The GTP-binding protein Era, from Alphaproteobacteria, offers a nanobody a chemically mixed site. Acidic and basic side chains surround a leucine on one helix, while a neighbouring loop presents phenylalanine and proline. A binder has to cover the oily surfaces without burying the charges unpaired.

The target sequence is: MTEPRVKSELWVKAQLRLCDMAFLPAVVVRRGDPDAGLVLIKVNRLGRGCELLGRRFNDDGERVWTVIAGGSEPESEASCDAYIARELQIDTDLWVIEIEDAQGQYKPDGQEPLRQKPRS

The starting nanobody is: EVQLVESGGGVVQPGRSLRLSCAASGFTIDFQFMHWVRQAPGKGLEWIGNILDPELTDYNPSLKSLVTISRDDSTNTLYLQMNSLRAEDTAIYYCAKVGGSRRKRPGKGRFNYWGKGTLVTVSS

Predicted starting complex, target first:
């Protein structure tokens, strides 16, 4: 089955609408390639930590939203920001969205992001 | 840093139309849901509608036939067109956005950024 490609810009706009409907502040920190740019989502819990979401392959070989940086530590936002800065040096087409979500309401594509287990 | 400035209000006769503007600065309205809200004297805030782009708009059902929200990215300006104005449309009209500036803003408010408002008085 040839997967219909959802343009990155369209997908980003859909997330902004979901956040707006839920009254979660959301901002595009970095605009990427509108067609195929990868997306990182920084979820800031406003004093309860900060997580960075990105797509990664799961055990079944599917790309799923995964927490790729950050956590509940006081330095977690700095860790997310450092990860973003490194990625932007490599991928200039990258989108970066920041969402303020103290209560944990945001789920990309309506699905709980995977908490990645170490694989080596 | 982020500022929203509404204009176009004034005294207008019933049955007339009026277009309000909201000039944004400190950010681009591109990829930002922008909202119009109003507050009539002695009443709470009433949400009018929002826009991200022409295909992503939503309106208060009770006002949907009377208002149109649009934007001009080249001038970074949001518009509210109101038709067939009545005395009950007398209010201060605000443009607003949810959340906003990076990191330091709380995420629990309805709208974190407001303009100063522009008064519309519908009076014969």
């Amino acid at each position: 089955m040839t997967e219909p490609r959802v343009k990155s810009e369209l997908w980003v706009k859909a997330q902004l609408r979901l956040c707006d409907m839920a009254f979660l502040p959301a901002v595009v920190v970095r605009r990427g390639d509108p067609d195929a740019g990868l997306v990182l989502i920084k979820v800031n819990r406003l004093g309860r930590g900060c997580e960075l979401l990105g797509r990664r392959f799961n055990d079944d070989g599917e790309r799923v939203w995964t927490v790729i940086a950050g956590g509940s530590e006081p330095e977690s936002e700095a860790s997310c920001d450092a990860y973003i800065a490194r990625e932007l040096q490599i991928d200039t087409d990258l989108w970066v969205i920041e969402i303020e979500d103290a209560q944990g309401q945001y789920k990309p594509d309506g699905q709980e992001p995977l908490r990645q287990k170490p694989r080596s | 840093e982020v500022q929203l400035v509404e204009s176009g209000g004034g005294v207008v006769q019933p049955g007339r139309s009026l277009r309000l503007s909201c000039a944004a600065s400190g950010f681009t309205i591109d990829f930002q849901f922008m909202h119009w809200v109003r507050q009539a004297p002695g009443k709470g805030l009433e949400w009018i509608g929002n826009i991200l782009d022409p295909e992503l708009t939503d309106y208060n059902p009770s006002l949907k036939s009377l208002v149109t929200i649009s934007r001009d990215d080249s001038t970074n300006t949001l518009y509210l067109q109101m038709n067939s104005l009545r005395a009950e449309d007398t209010a201060i009209y605000y443009c607003a956005k949810v959340g906003g500036s990076r990191r330091k803003r709380p995420g629990k408010g309805r709208f974190n950024y407001w303009g100063k408002g522009t008064l519309v008085t519908v009076s014969s």

All structures and binding effects here are computed estimates that await experimental confirmation. Numbering runs sequentially along each chain and follows no antibody scheme. Each round mutates the incumbent, the best nanobody so far.

In the binder's CDR3 loop, R103 forms a salt bridge with Era's E77, and R110 rests on Era's F23. Do R103T and R110G leave binding intact? Yes, and they are predicted to improve it, so this variant becomes the incumbent. T103 has no lasting contact with the target, and G110 only grazes F23. The contacts do not explain the gain, though long, flexible arginines may cost more to hold in place than they return.

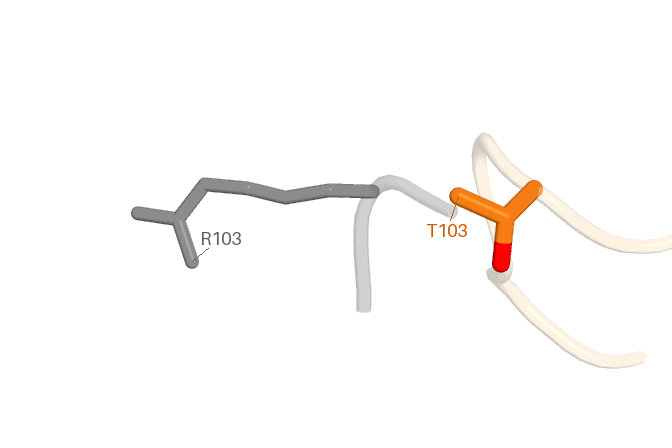
R103T, with the old binder laid onto the new pose; old side chains are gray, new ones orange and target residues blue, though none is near enough to appear here. In every panel, a dashed line is a polar contact in that particular model; the text counts only contacts that most of the models share.

The binder's H35, in CDR1, hydrogen-bonds to Era's D20, while V98 in CDR3 sits against Era's F23 and P25. Do H35Y and V98N improve or worsen binding? They worsen it greatly in the prediction, and the incumbent stays. No reliable pose emerges. Tyrosine may be too long for the histidine's place, and asparagine is a polar partner for an oily patch.

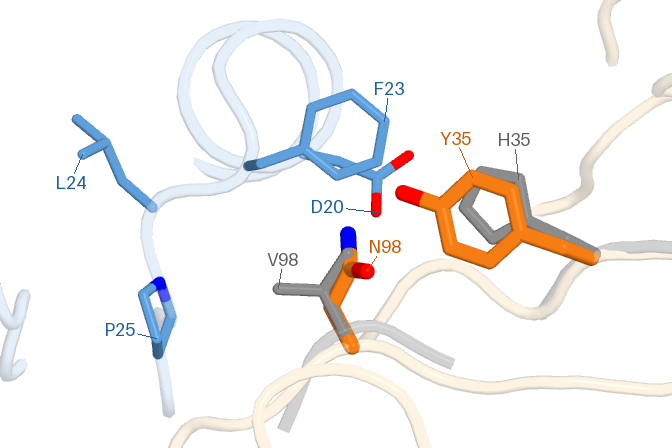
V98N and H35Y, laid onto the earlier design's pose, beside Era's D20, F23, L24 and P25.

Two CDR3 glycines, G99 and G110, brush Era's P25 and F23 respectively. Would one expect G99S with G110R to bind less well than the incumbent? Yes, far weaker binding is expected, and both are dropped. The variant cannot be placed with confidence. Since the starting design accommodates R110, suspicion falls on position 99, where the loop may need glycine's small size or flexibility.

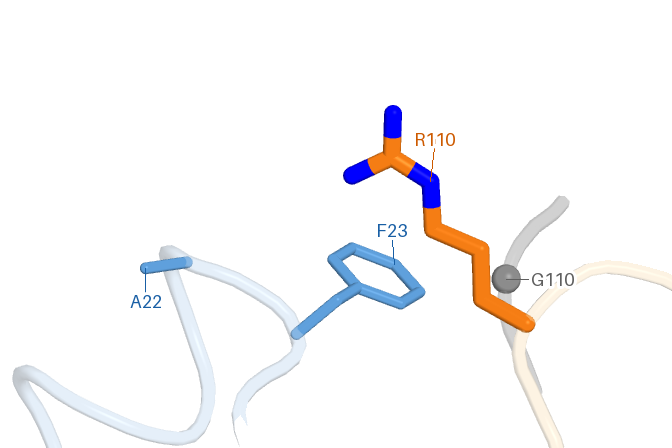
G110R beside Era's A22 and F23.

The binder's G100 lightly touches Era's P25 and E100, and T103 has no regular partner. Is G100P with T103G a gain, a loss or neutral? It is a large predicted gain, and both mutations are carried forward. P100 settles against Era's V27, while G103 stays free. The binder's N50 loses a hydrogen bond to Era's D20, but its R102 also escapes the like charge of Era's K42. Proline plausibly supplies nonpolar contact and stiffens the loop, although the glycine may share the credit.

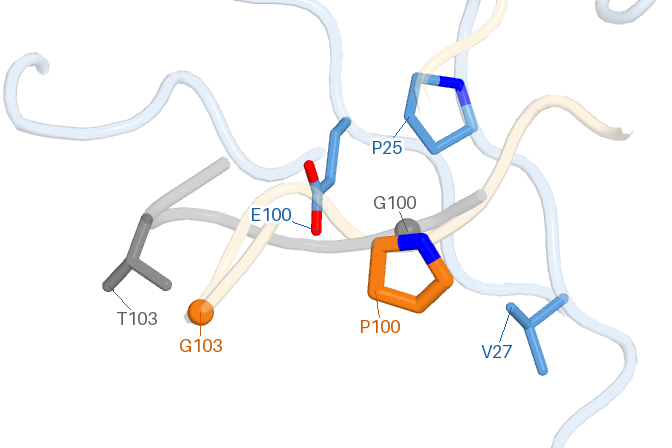
G100P and T103G, with Era's P25, V27 and E100.

Now the binder's V98 covers Era's F23 and P25, and its P100 covers V27. What affinity change is expected from V98M and P100K? A decrease, so neither is kept. M98 meets Era's D20 and F23 but leaves P25, and K100 forms a salt bridge with Era's E98. The binder's N50 regains its hydrogen bond and L52 reaches Era's L16, yet F111 comes away from Era's F23. The new interactions apparently cannot replace the snug nonpolar fit.

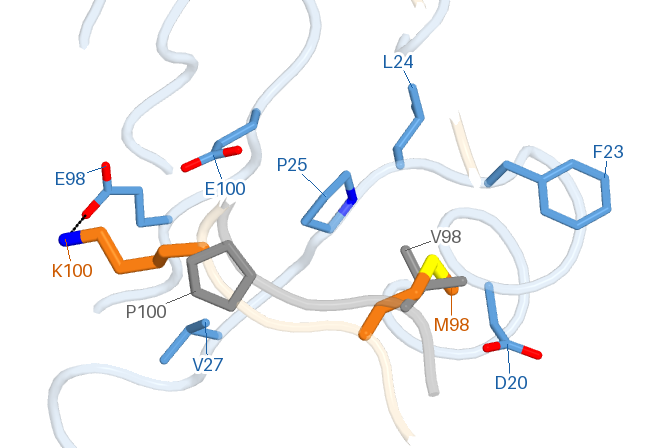
V98M and P100K among Era's D20, F23, P25, V27 and E98.

In CDR2, N50 makes only glancing contact with Era's D20, and V98 still lies on Era's F23 and P25. Does a variant with N50R and V98W bind more tightly? No, predicted binding is much weaker, and the incumbent holds. There is no trustworthy pose to inspect. Arginine looks like a natural partner for aspartate, but both new side chains are much larger and may simply not fit.

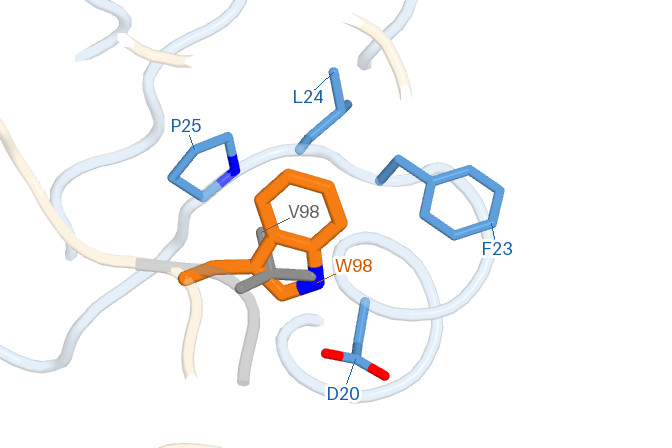
V98W beside Era's D20, F23, L24 and P25.

I29 in CDR1 has no persistent target contact, whereas S101 in CDR3 holds Era's E100 through backbone and side-chain hydrogen bonds. Does binding survive I29L and S101T? Yes, it is predicted to improve, and both join the incumbent. T101 keeps those bonds, the binder's R102 adds a backbone hydrogen bond to E100, and L29 remains off the interface. Branched threonine may favor an extended backbone, though leucine could also help from within CDR1.

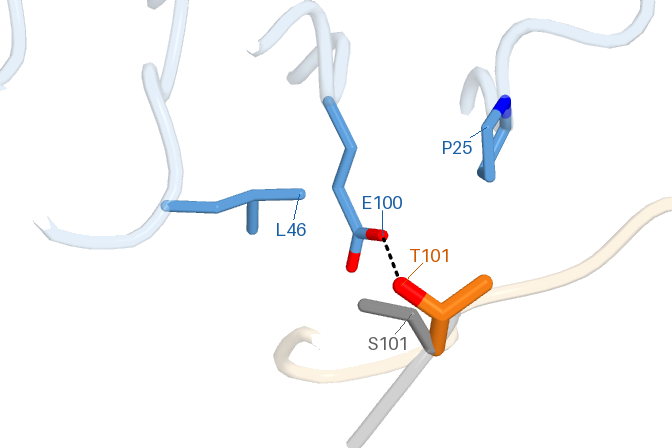
S101T with Era's P25, L46 and E100.

At this stage D30 in CDR1 just reaches Era's R31, and G110 in CDR3 skims Era's F23. Do D30W and G110Y help or hurt? They hurt computed binding badly and are discarded. W30 does lie against R31, and Y110 against F23, so added contact alone is a poor guide. Losing a negative charge near the arginine, or glycine's freedom in the loop, may outweigh it.

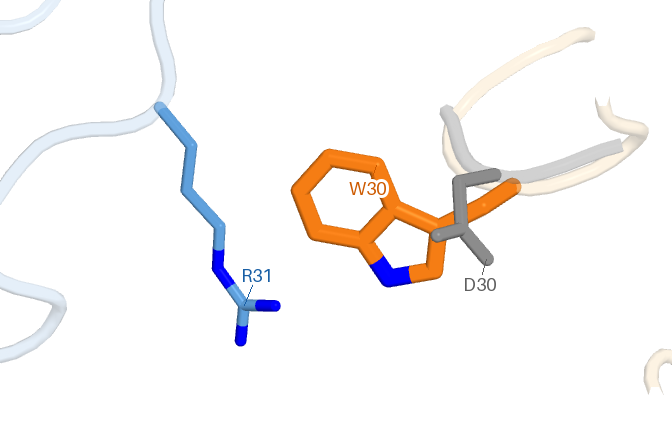
D30W beside Era's R31.

On Era's helix, F33 of CDR1 spans L16, R17 and D20, and D53 of CDR2 forms a salt bridge with K13. Should F33N with D53E bind less well? Yes, much weaker binding is anticipated, and the incumbent remains. N33 hydrogen-bonds to D20 but gives up L16 and R17. E53 retains the salt bridge, while the binder's L56 loses its contact with K13. A polar side chain may suit position 33 poorly, or the longer acid may disturb CDR2.

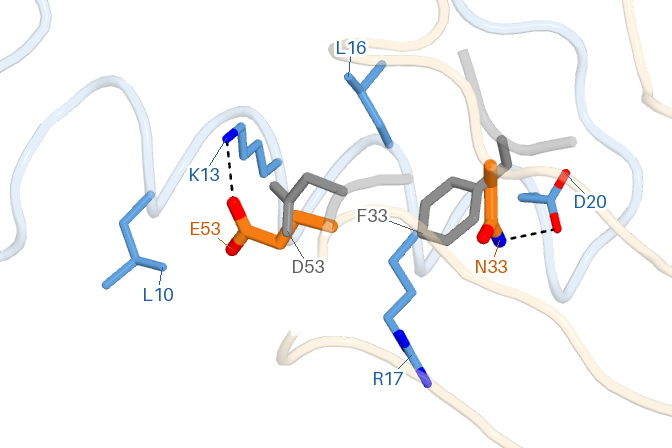
F33N and D53E with Era's K13, L16, R17 and D20.

The next round starts from the same F33 on the helix, with the binder's T101 bonded to Era's E100. Is F33I with T101S a gain, a loss or neutral? The prediction is about neutral, so the incumbent is unchanged. I33 touches the same residues as phenylalanine, and the binder's L52 picks up Era's R17. S101 keeps its hydrogen bonds, but neighbouring R102 loses its own. An aromatic ring seems unnecessary at 33, although opposing effects could be cancelling.

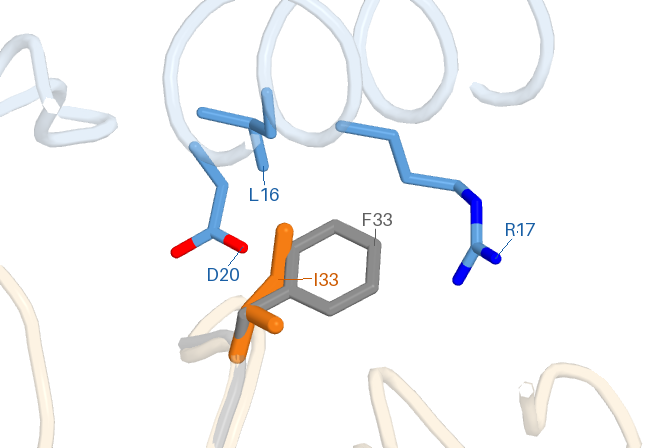
F33I against Era's L16, R17 and D20.

With the binder's F33 still across the helix and G99 at the edge of Era's P25, how should F33W and G99F change affinity? A large decrease is predicted, and both are rejected. W33 keeps the helix contacts and hydrogen-bonds to the backbone of Era's L16, while F99 hardly engages P25. The binder gains contacts through N50 and P100, but T101 loses a hydrogen bond to Era's E100. The added bulk may shift CDR3, consistent with the earlier loss when G99 is replaced.

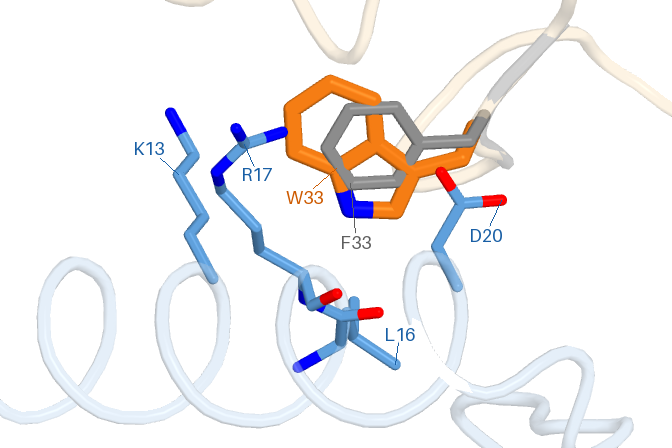
F33W with Era's K13, L16, R17 and D20.

N112, late in CDR3, has no stable target contact, unlike F33 on Era's L16, R17 and D20. Do F33V and N112H give tighter binding? Yes, modelled binding is tighter, making this the new incumbent. V33 touches only D20, but the binder's L52 now reaches L16 and R17, and its L56 also reaches R17. H112 rests on Era's P25. The smaller valine probably lets the CDR2 leucines close in, while histidine extends coverage of the loop.

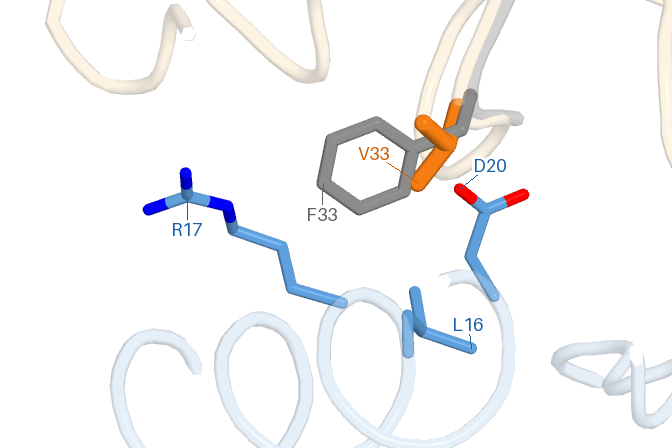
F33V beside Era's L16, R17 and D20.

L56 in CDR2 lies along Era's K13 and R17, and G109 in CDR3 grazes Era's F23. Do L56Y and G109M leave binding intact? No, they are predicted to impair it and are set aside. Y56 has the same partners, and M109 still scarcely meets F23, so the contacts offer no explanation.

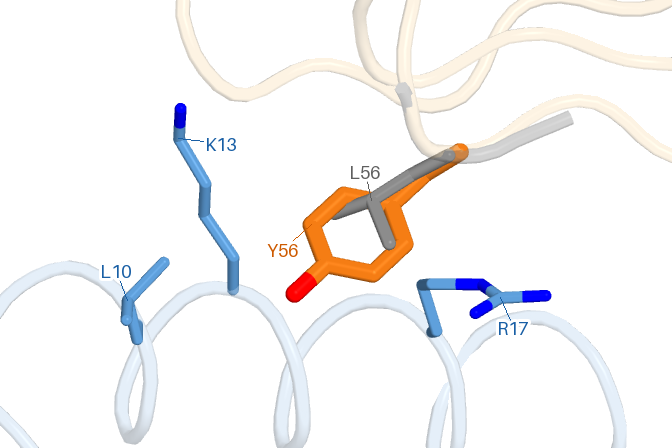
L56Y with Era's L10, K13 and R17.

The binder's V33 sits on Era's D20, while K104 in CDR3 has no steady partner. Is binding better or worse with V33F and K104P? It is computed to be worse, and the incumbent stands. F33 recovers Era's L16 and R17, the binder's D58 gains a salt bridge to R17, and P104 stays unengaged. However, the binder's L52 loses R17, and L56 loses both R17 and Era's K13. This supports the idea that the ring holds the leucines off the helix, though proline may carry its own cost.

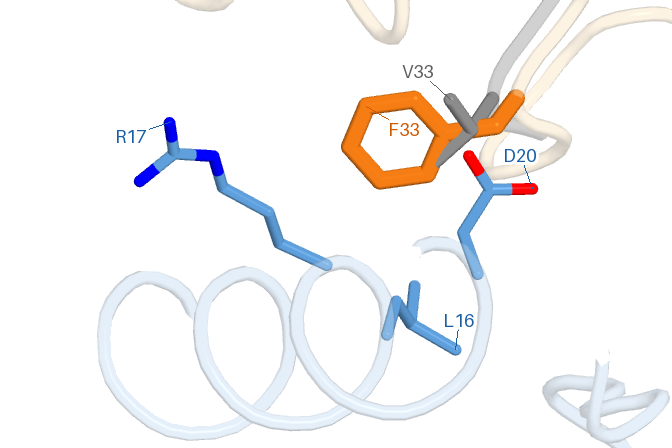
V33F against Era's L16, R17 and D20.

The binder's L56 contacts Era's K13 and R17, and V98 contacts Era's F23 and P25. Would one anticipate weaker binding from L56Y with V98W? Yes, it is predicted to be far weaker, and neither is adopted. Y56 keeps only R17. W98 touches F23 and hydrogen-bonds to Era's D20, but abandons P25. The binder's H35, L52 and F111 all lose packing, and although its D58 pairs with Era's R17, its R71 approaches the like charge of Era's K13. Tryptophan may be wedging the surfaces apart.

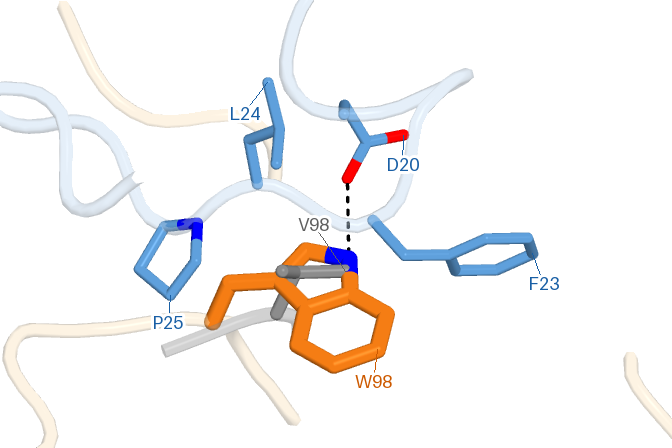
V98W among Era's D20, F23, L24 and P25.

The best design is therefore the one from the F33V and N112H round, which also carries I29L, G100P, S101T, R103G and R110G relative to the start. It is predicted to bind far better than the starting nanobody, and its interface is modelled with confidence.

Its sequence is: EVQLVESGGGVVQPGRSLRLSCAASGFTLDFQVMHWVRQAPGKGLEWIGNILDPELTDYNPSLKSLVTISRDDSTNTLYLQMNSLRAEDTAIYYCAKVGPTRGKRPGKGGFHYWGKGTLVTVSS

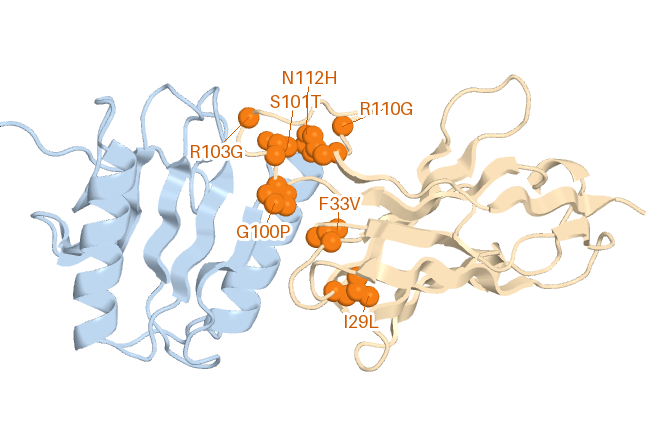
The final complex, with Era pale blue, the nanobody pale orange and side chains that differ from the start as orange spheres.

Along Era's helix, the predictions favor nonpolar packing alongside matched polar partners. The binder's F31, never varied here, lies against Era's E9, K13, L16, V28, R31 and W95. A compact hydrophobic residue at binder position 33 appears to leave room for leucines at 52 and 56. Aspartates at 30 and 53 pair with Era's R31 and K13, and histidine at 35 hydrogen-bonds to Era's D20.

In CDR3, the predictions favor V98, F111 and H112 over Era's F23 and P25, proline at 100 against Era's V27, and threonine at 101 joining the backbone of 102 to hold Era's E100. Glycine is the safer choice at binder positions 99, 109 and 110. Because the mutations come in pairs, these individual preferences are inferences. They argue against larger or polar residues at 98, extra bulk at 33 or 56, and any new salt bridge or hydrogen bond bought at the price of existing nonpolar packing.